The target is a DUF3263 domain-containing protein from Actinomycetes.

Target sequence: MLTDDERALLAFERQWWRYAASKEDAIRVQFDMNATRYYQKLNTLLDKPDAMAEDPALVRRLQRVADSRSRARHQRGKRV

Starting antibody Fv, with heavy (HC) and light (LC) chains each numbered sequentially: VH: QVQLQESGPGLVKPSETLSLTCTVSGFSVKDAAIHWVRQAPGKGLEWLGVITGTGKANYNTPFTSRLTISVDTSKNQFSLKLSSVTAADTAVYYCARPRVMGFAHWGQGTLVTVSS VL: EIVLTQSPDFQSVTPKEKVTITCRASQSVIFTLHWYQQKPDQSPKLLIKHASSLESGIPSRFSGSGSGTDFTLTINSLEAEDAATYYCQQFFLIPPTFGQGTKLEIK

This is the structural model for those sequences.
């Protein structure tokens, strides 16, 4: 259902702040990708039912953060 | 395909600086990170540090005073310098590239011997 | 820093045997634990990622299990080509760390 890469994204999201001052730098160091590609993969993962089944509390929190950022960008004069 | 290749002098005298190069191909250097790992003869693997293609480096604590890692994206090259070497720095030095937290790609390694 | 301790350090094994190697972490790495095989004069080769996921091209006789602090690599029917040193590695936190290694030899 979830790939090992997708489970690793969730694991990273649980605790990256414990050891990294910059999320984007940690993403490059641990995943070998830029932030844009990382968030594309994360956002796709958050829409999968299997991600919710893996960690409901985490996924709900990440969805709310993503929704808030989307609303903030659109509220500054852009569409939602 | 993804390739990493270490090169260096082979022999370095004590107290001098060890200099190595990792030349890479098959991926976007700007978005990448290259890790350095070494292995003393007959011993285990030891992580030295990492640099991103944007030049951000992080060093393992024992090496913070002696280690410099750098990148030249125009040459697809990553470099390592370790100053004030001793016999304890004799090792095979690897560069490695992670894929989702695991080191999926390794260079073939280069032996550096520290000897008078 | 997370210390990984492997057991055993060395094992002499017979072909076709089932072989089990353990790795214990000094604190939880959840499932972010990887296994490598290294043959003499070669670079480490990724076998198992994220505790249990087989890397592409790795024979199905290799499997991994565990979570938290206790992890196991299993070779279900040892082949002569499996004689090597095996390392566990975590990248749950920076710095990534490796176990001390387990050397397998053929009897």
């Amino acid at each position: 259902m979830l790939t090992d890469d997708e489970r690793a994204l969730l694991a990273f999201e649980r605790q990256w702040w414990r050891y990294a001052a910059s999320k984007e730098d940690a993403i490059r160091v641990q995943f070998d990708m830029n932030a844009t590609r990382y968030y594309q993969k994360l956002n796709t993962l958050l829409d999968k039912p299997d991600a919710m089944a893996e960690d409901p509390a985490l996924v709900r929190r990440l969805q709310r953060v993503a929704d808030s950022r989307s609303r903030a960008r659109h509220q500054r004069g852009k569409r939602v | 395909q993804v390739q990493l290749q270490e090169s260096g002098p082979g022999l370095v005298k004590p107290s001098e600086t060890l200099s190595l190069t990792c030349t890479v191909s098959g991926f976007s250097v700007k978005d990448a990170a290259i890790h350095w790992v070494r292995q003393a003869p007959g011993k285990g693997l030891e992580w030295l540090g990492v640099i991103t293609g944007t030049g951000k480096a992080n060093y393992n604590t024992p090496f913070t005073s002696r280690l410099t890692i750098s990148v030249d994206t125009s040459k697809n090259q990553f470099s390592l310098k370790l100053s004030s070497v001793t016999a304890a720095d004799t090792a095979v030095y690897y560069c490695a590239r992670p894929r989702v937290m695991g080191f999926a790609h390794w260079g073939q390694g280069t032996l550096v011997t520290v000897s008078s | 820093e997370i210390v990984l301790t492997q057991s055993p350090d060395f094992q002499s094994v017979t072909p076709k045997e089932k072989v089990t190697i353990t790795c214990r972490a000094s604190q939880s790495v959840i499932f972010t634990l990887h296994w490598y095989q290294q043959k003499p004069d070669q670079s480490p080769k990724l076998l198992i990622k994220h505790a249990s996921s087989l890397e592409s091209g790795i024979p199905s006789r290799f499997s991994g299990s565990g979570s938290g602090t206790d992890f196991t690599l299993t070779i279900n029917s040892l082949e002569a080509e499996d004689a090597a040193t095996y390392y566990c590695q975590q990248f749950f936190l920076i710095p990534p760390t490796f176990g001390q290694g387990t050397k397998l030899e053929i009897k």

All structures and binding effects here are predicted by computation, not measured in a lab.

The first design carries HC H35E and underperforms in silico. HC His35, in CDR-H1, hydrogen bonds to the backbone of target Val29, whereas the glutamate version yields no reliable model of the complex. A likely reason is that a carboxylate cannot donate a hydrogen bond as histidine can, and is costly to bury.

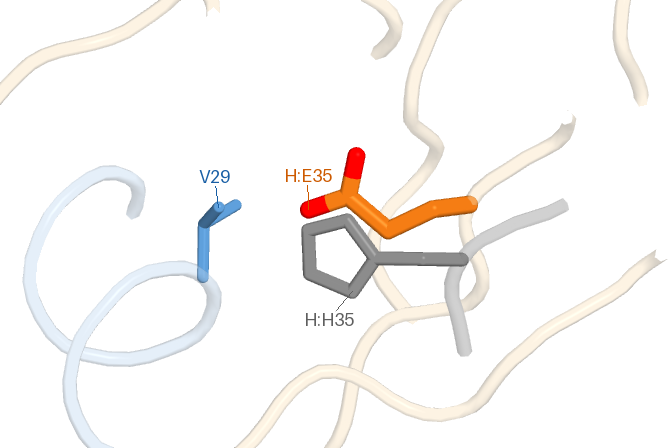
HC H35E beside target Val29, with the old side chain in gray, the new one in orange and the target in blue. Dashes in these pictures mark polar contacts in a single prediction; only those that persist from model to model count as bonds in the text.

With LC F31R and LC I94L together, predicted binding is reduced. In the parent sequence, LC Phe31 of CDR-L1 lies against target Arg7, Ala8 and Ala11, and LC Ile94 of CDR-L3 meets target Tyr19. The edited antibody cannot be placed with confidence. Repulsion from target Arg7 is plausible, but either edit could be responsible.

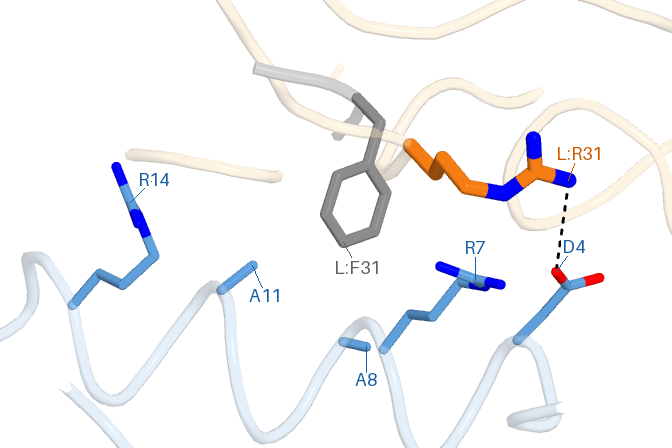
LC F31R with target Asp4, Arg7, Ala8, Ala11 and Arg14.

HC M101I, in CDR-H3, is predicted to destabilize the complex. The methionine nestles against target Phe12, Gln30 and Phe31, and its backbone hydrogen bonds to that of Gln30. Isoleucine gives no dependable binding mode, perhaps because a shorter, branched side chain cannot follow methionine's flexible path.

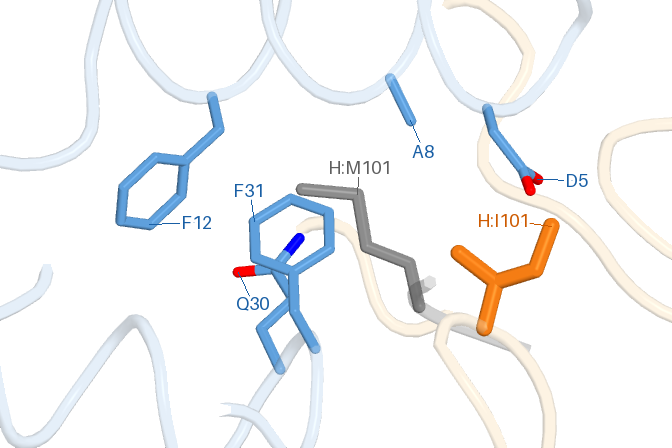
HC M101I among target Asp5, Ala8, Phe12, Gln30 and Phe31.

For HC P98Q, in the same loop, the predicted effect is negative. The proline only grazes target Val29, Gln30 and Asp32, and the glutamine design has no trustworthy bound structure, so the contacts do not explain the loss.

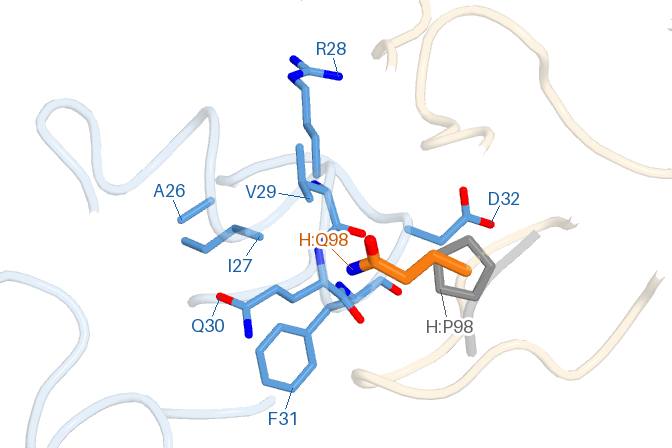
HC P98Q laid onto the parent pose, next to target Ala26 through Asp32.

Pairing HC P98N with LC F31Q leaves predicted binding about unchanged. HC Asn98 hydrogen bonds to the backbone of target Val29 and Gln30, while HC His35 loses its bond to Val29. LC Gln31 gives up the phenylalanine's packing and just brushes target Arg7. Gains and losses may cancel, and the starting Fv remains the parent sequence.

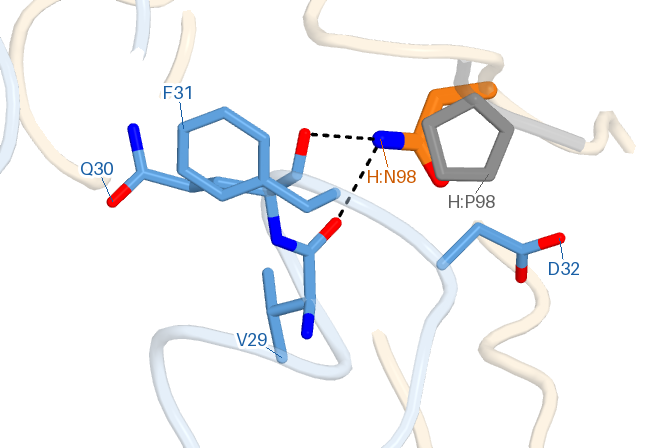
HC P98N with target Val29, Gln30, Phe31 and Asp32.

LC F92L, in CDR-L3, outperforms the parent sequence in silico. Where phenylalanine rests on target Gln15, leucine also reaches Ala11 and makes a backbone hydrogen bond to Gln30. HC His35 and HC Pro98 gain packing on target Val29 and Asp32, respectively, although HC Met101 loses its packing on Gln30. The smaller side chain may let the loop settle closer to the target. This edit is carried forward.

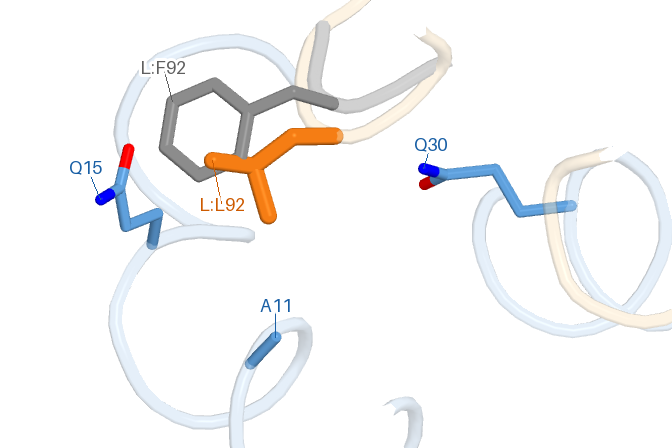
LC F92L with target Ala11, Gln15 and Gln30.

Adding LC T32M reduces predicted binding. The CDR-L1 threonine hardly meets target Ala11. Methionine does contact target Ala8, but LC Ile30 and LC Leu92 both come away from Ala11, which suggests that the long side chain displaces its neighbors.

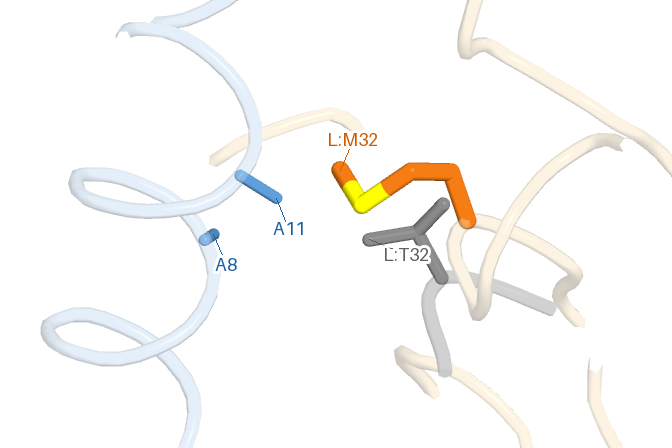
LC T32M near target Ala8 and Ala11.

LC I30E has a large positive predicted effect. The isoleucine, also in CDR-L1, leans on target Ala11 and Arg14. Glutamate keeps the Ala11 contact and forms a salt bridge with Arg14, so its carbon stem apparently still supplies packing while its tip complements the charge. It joins LC F92L in the parent sequence.

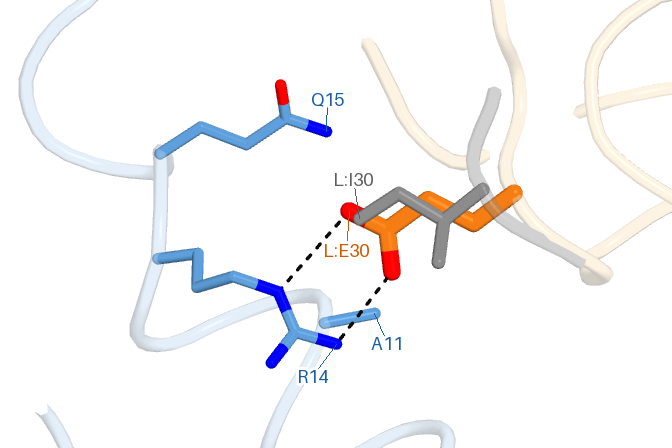
LC I30E with target Ala11, Arg14 and Gln15.

A design combining HC H35S and HC R97N underperforms in silico. HC Ser35 retains neither the histidine's hydrogen bond nor its packing at target Val29. In CDR-H3, HC Arg97 packs against target Asp32 and forms a salt bridge with it, where asparagine offers only a hydrogen bond. Both edits remove interactions, so the blame cannot be assigned to one.

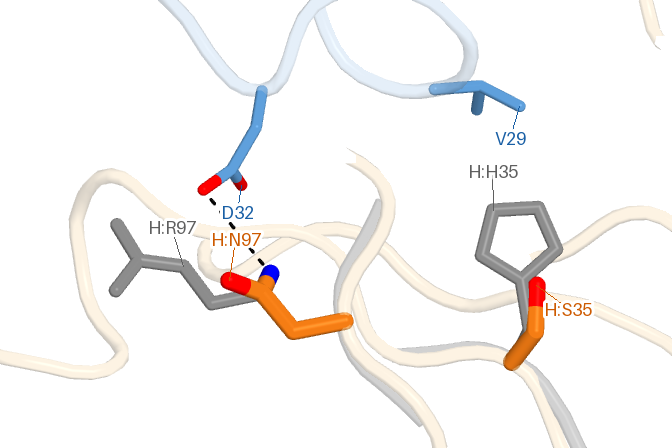
HC R97N and HC H35S with target Val29 and Asp32.

HC R97A plus LC L93R is predicted to destabilize the complex. Alanine abandons target Asp32 altogether. LC Leu93 lies against target Gln15 and Tyr19, and its replacement keeps Tyr19 and hydrogen bonds to Gln15, but brings a positive charge near target Arg18. The missing salt bridge and the repulsion could both contribute.

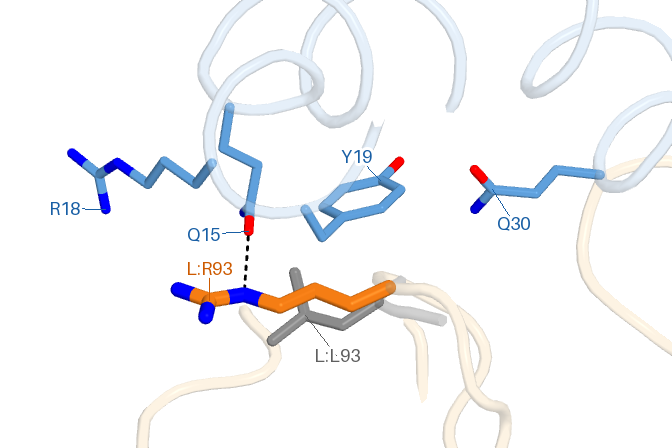
LC L93R with target Gln15, Arg18, Tyr19 and Gln30.

When LC F91M accompanies LC L92V, predicted binding is sharply reduced. LC Phe91 covers target Val29 and Gln30, but methionine holds only Gln30. Valine stays on target Gln15 and loses the leucine's contact with Ala11. The backbone hydrogen bonds survive at both positions, pointing to side-chain fit at one or both as the cause.

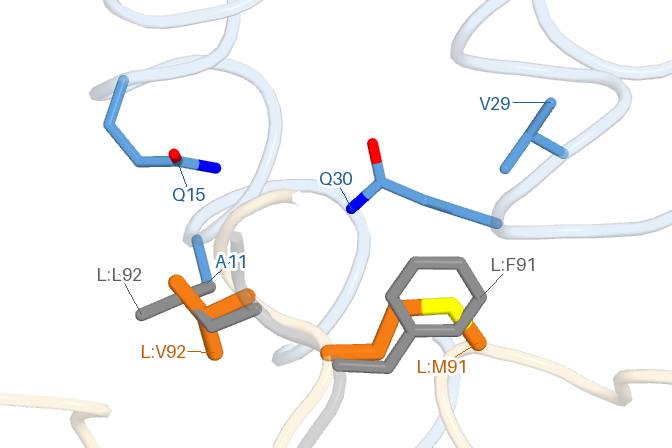
LC L92V and LC F91M with target Ala11, Gln15, Val29 and Gln30.

HC G102Y together with LC T32V is predicted to stabilize the complex. Neither glycine nor tyrosine at this CDR-H3 position makes a lasting target contact, and valine, like threonine, only skims target Ala11. Elsewhere, HC Asp31 gains a hydrogen bond and packing with target Asn34, and HC Met101 reaches target Ala8. HC Lys56 loses its salt bridge to target Asp25, and HC Pro98 loses its packing. The benefit may be indirect, through loop shape, and cannot be credited to either edit alone. Both enter the parent sequence.

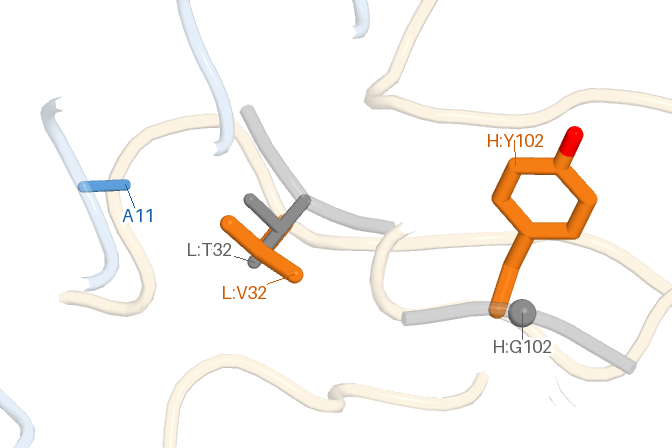
LC T32V and HC G102Y with target Ala11.

The predicted effect of HC V50I, in CDR-H2, is strongly negative. Both side chains touch target Val29, but with isoleucine HC Asp31 loses its salt bridge to target Arg28 and its hold on Asn34, while HC Lys56 ends up near the like-charged Arg28. An extra methylene in a snug spot seems enough to shift the surrounding interface.

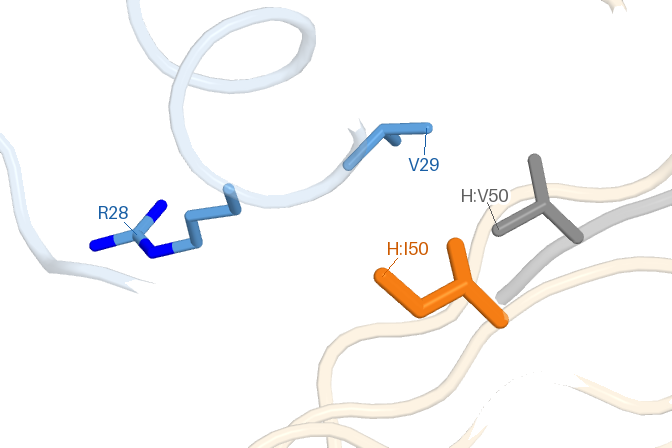
HC V50I with target Arg28 and Val29.

HC N58L performs about the same as the parent sequence in silico. The CDR-H2 asparagine has no persistent target contact and leucine merely grazes target Val29, as might be expected at the rim of the site. The edit is not kept.

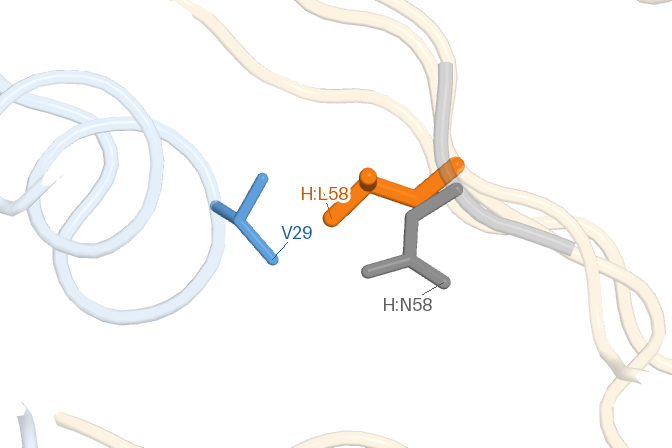
HC N58L near target Val29.

Introducing HC D31L and LC E30D reduces predicted binding. HC Asp31, in CDR-H1, has a salt bridge to target Arg28 and hydrogen bonds to Asn34 and, backbone to backbone, Met33. Leucine manages only glancing contacts. LC Asp30 preserves the salt bridge to target Arg14 but lacks the glutamate's hydrogen bond to Gln15. The HC losses look greater, though neither edit is tested alone.

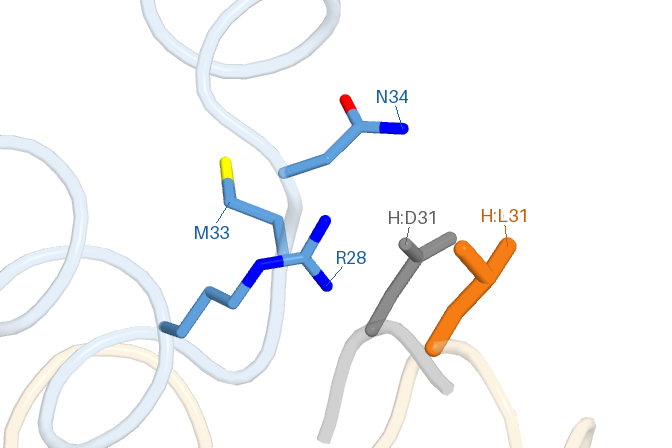
HC D31L with target Arg28, Met33 and Asn34.

With HC K56R, predicted binding is essentially unchanged. The CDR-H2 lysine rests against target Asp25, and arginine adds a salt bridge to that contact. This ion pair may barely repay the cost of shedding water. The parent sequence keeps lysine.

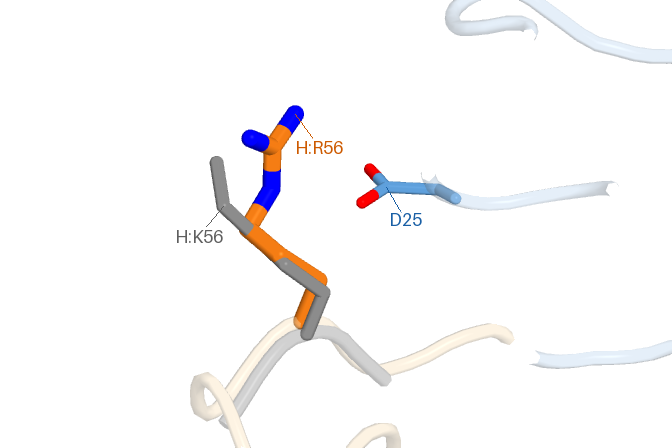
HC K56R with target Asp25.

HC A32T has a roughly neutral predicted effect. The CDR-H1 alanine scarcely reaches target Arg28 and Asp32, while threonine packs and hydrogen bonds with Asp32, which also gains a salt bridge from HC Arg99. In exchange, HC Asp31 loses its salt bridge to target Arg28, and HC Ala33 its backbone bond to target Asp32. It looks like an even trade, and the edit is not retained.

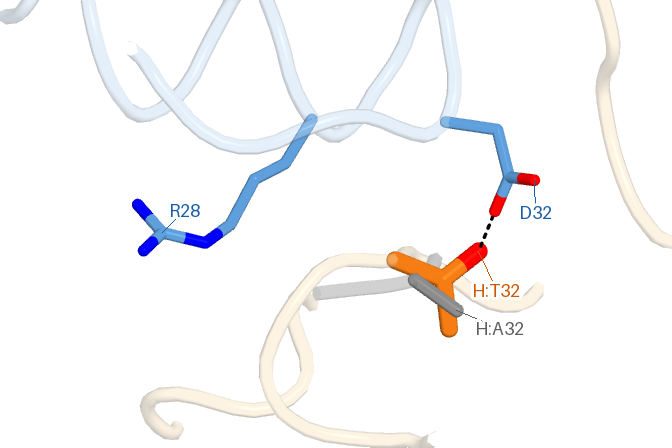
HC A32T with target Arg28 and Asp32.

HC R97G is predicted to destabilize the complex greatly. Glycine removes the side chain that packs and pairs with target Asp32, and no convincing bound arrangement emerges. Added loop flexibility may contribute, but the asparagine and alanine designs are also consistent with an important role for this salt bridge.

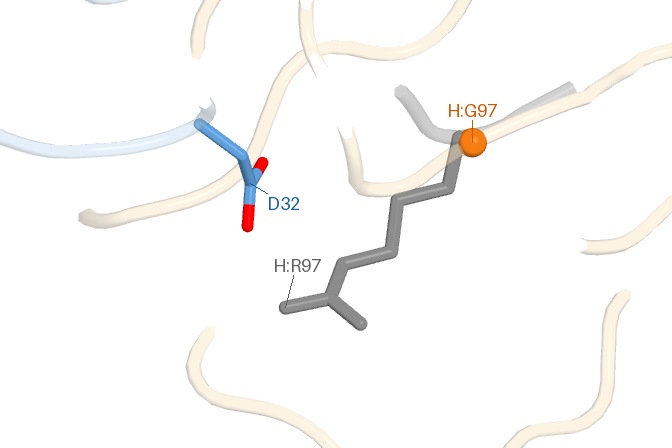
HC R97G laid onto the parent pose, beside target Asp32.

The best design overall carries LC I30E, LC T32V, LC F92L and HC G102Y. It far outperforms the starting Fv in silico, and its interface is modelled with confidence.

Its sequence: VH: QVQLQESGPGLVKPSETLSLTCTVSGFSVKDAAIHWVRQAPGKGLEWLGVITGTGKANYNTPFTSRLTISVDTSKNQFSLKLSSVTAADTAVYYCARPRVMYFAHWGQGTLVTVSS VL: EIVLTQSPDFQSVTPKEKVTITCRASQSVEFVLHWYQQKPDQSPKLLIKHASSLESGIPSRFSGSGSGTDFTLTINSLEAEDAATYYCQQFLLIPPTFGQGTKLEIK

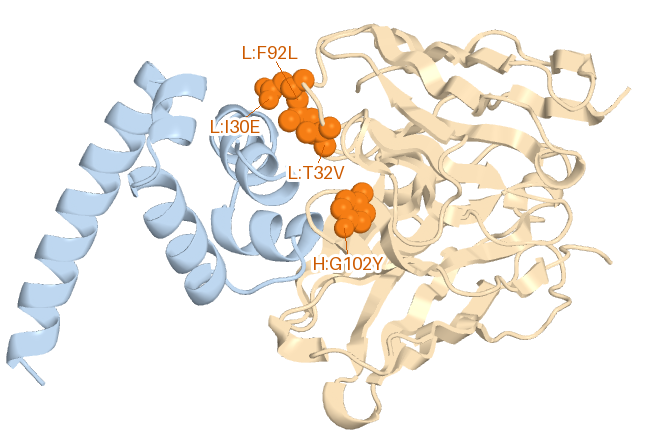
The whole final complex, with the target in pale blue, the binder in pale orange and side chains that differ from the start as orange spheres.

For this target, the predictions favor well-placed charges around a closely fitted hydrophobic center. The clearest charge preferences are arginine at HC 97 for target Asp32 and glutamate at LC 30 for target Arg14. Aspartate at HC 31, facing target Arg28 and Asn34, has less direct support, and a salt bridge to target Asp25 appears optional.

Around target Val29, Gln30 and Phe31, the models favor histidine at HC 35, a compact valine at HC 50, a flexible methionine at HC 101 and probably an aromatic ring at LC 91. Leucine suits LC 92 against target Ala11 and Gln15, and the best design keeps aliphatic residues at LC 93 and 94 over target Tyr19. HC Tyr102 and LC Val32 are supported only as a pair.

The predictions argue against extra bulk at HC 50, a long side chain at LC 32, glutamine at HC 98 and glutamate at HC 35. More tentatively, they disfavor positive charges near target Arg7 or Arg18.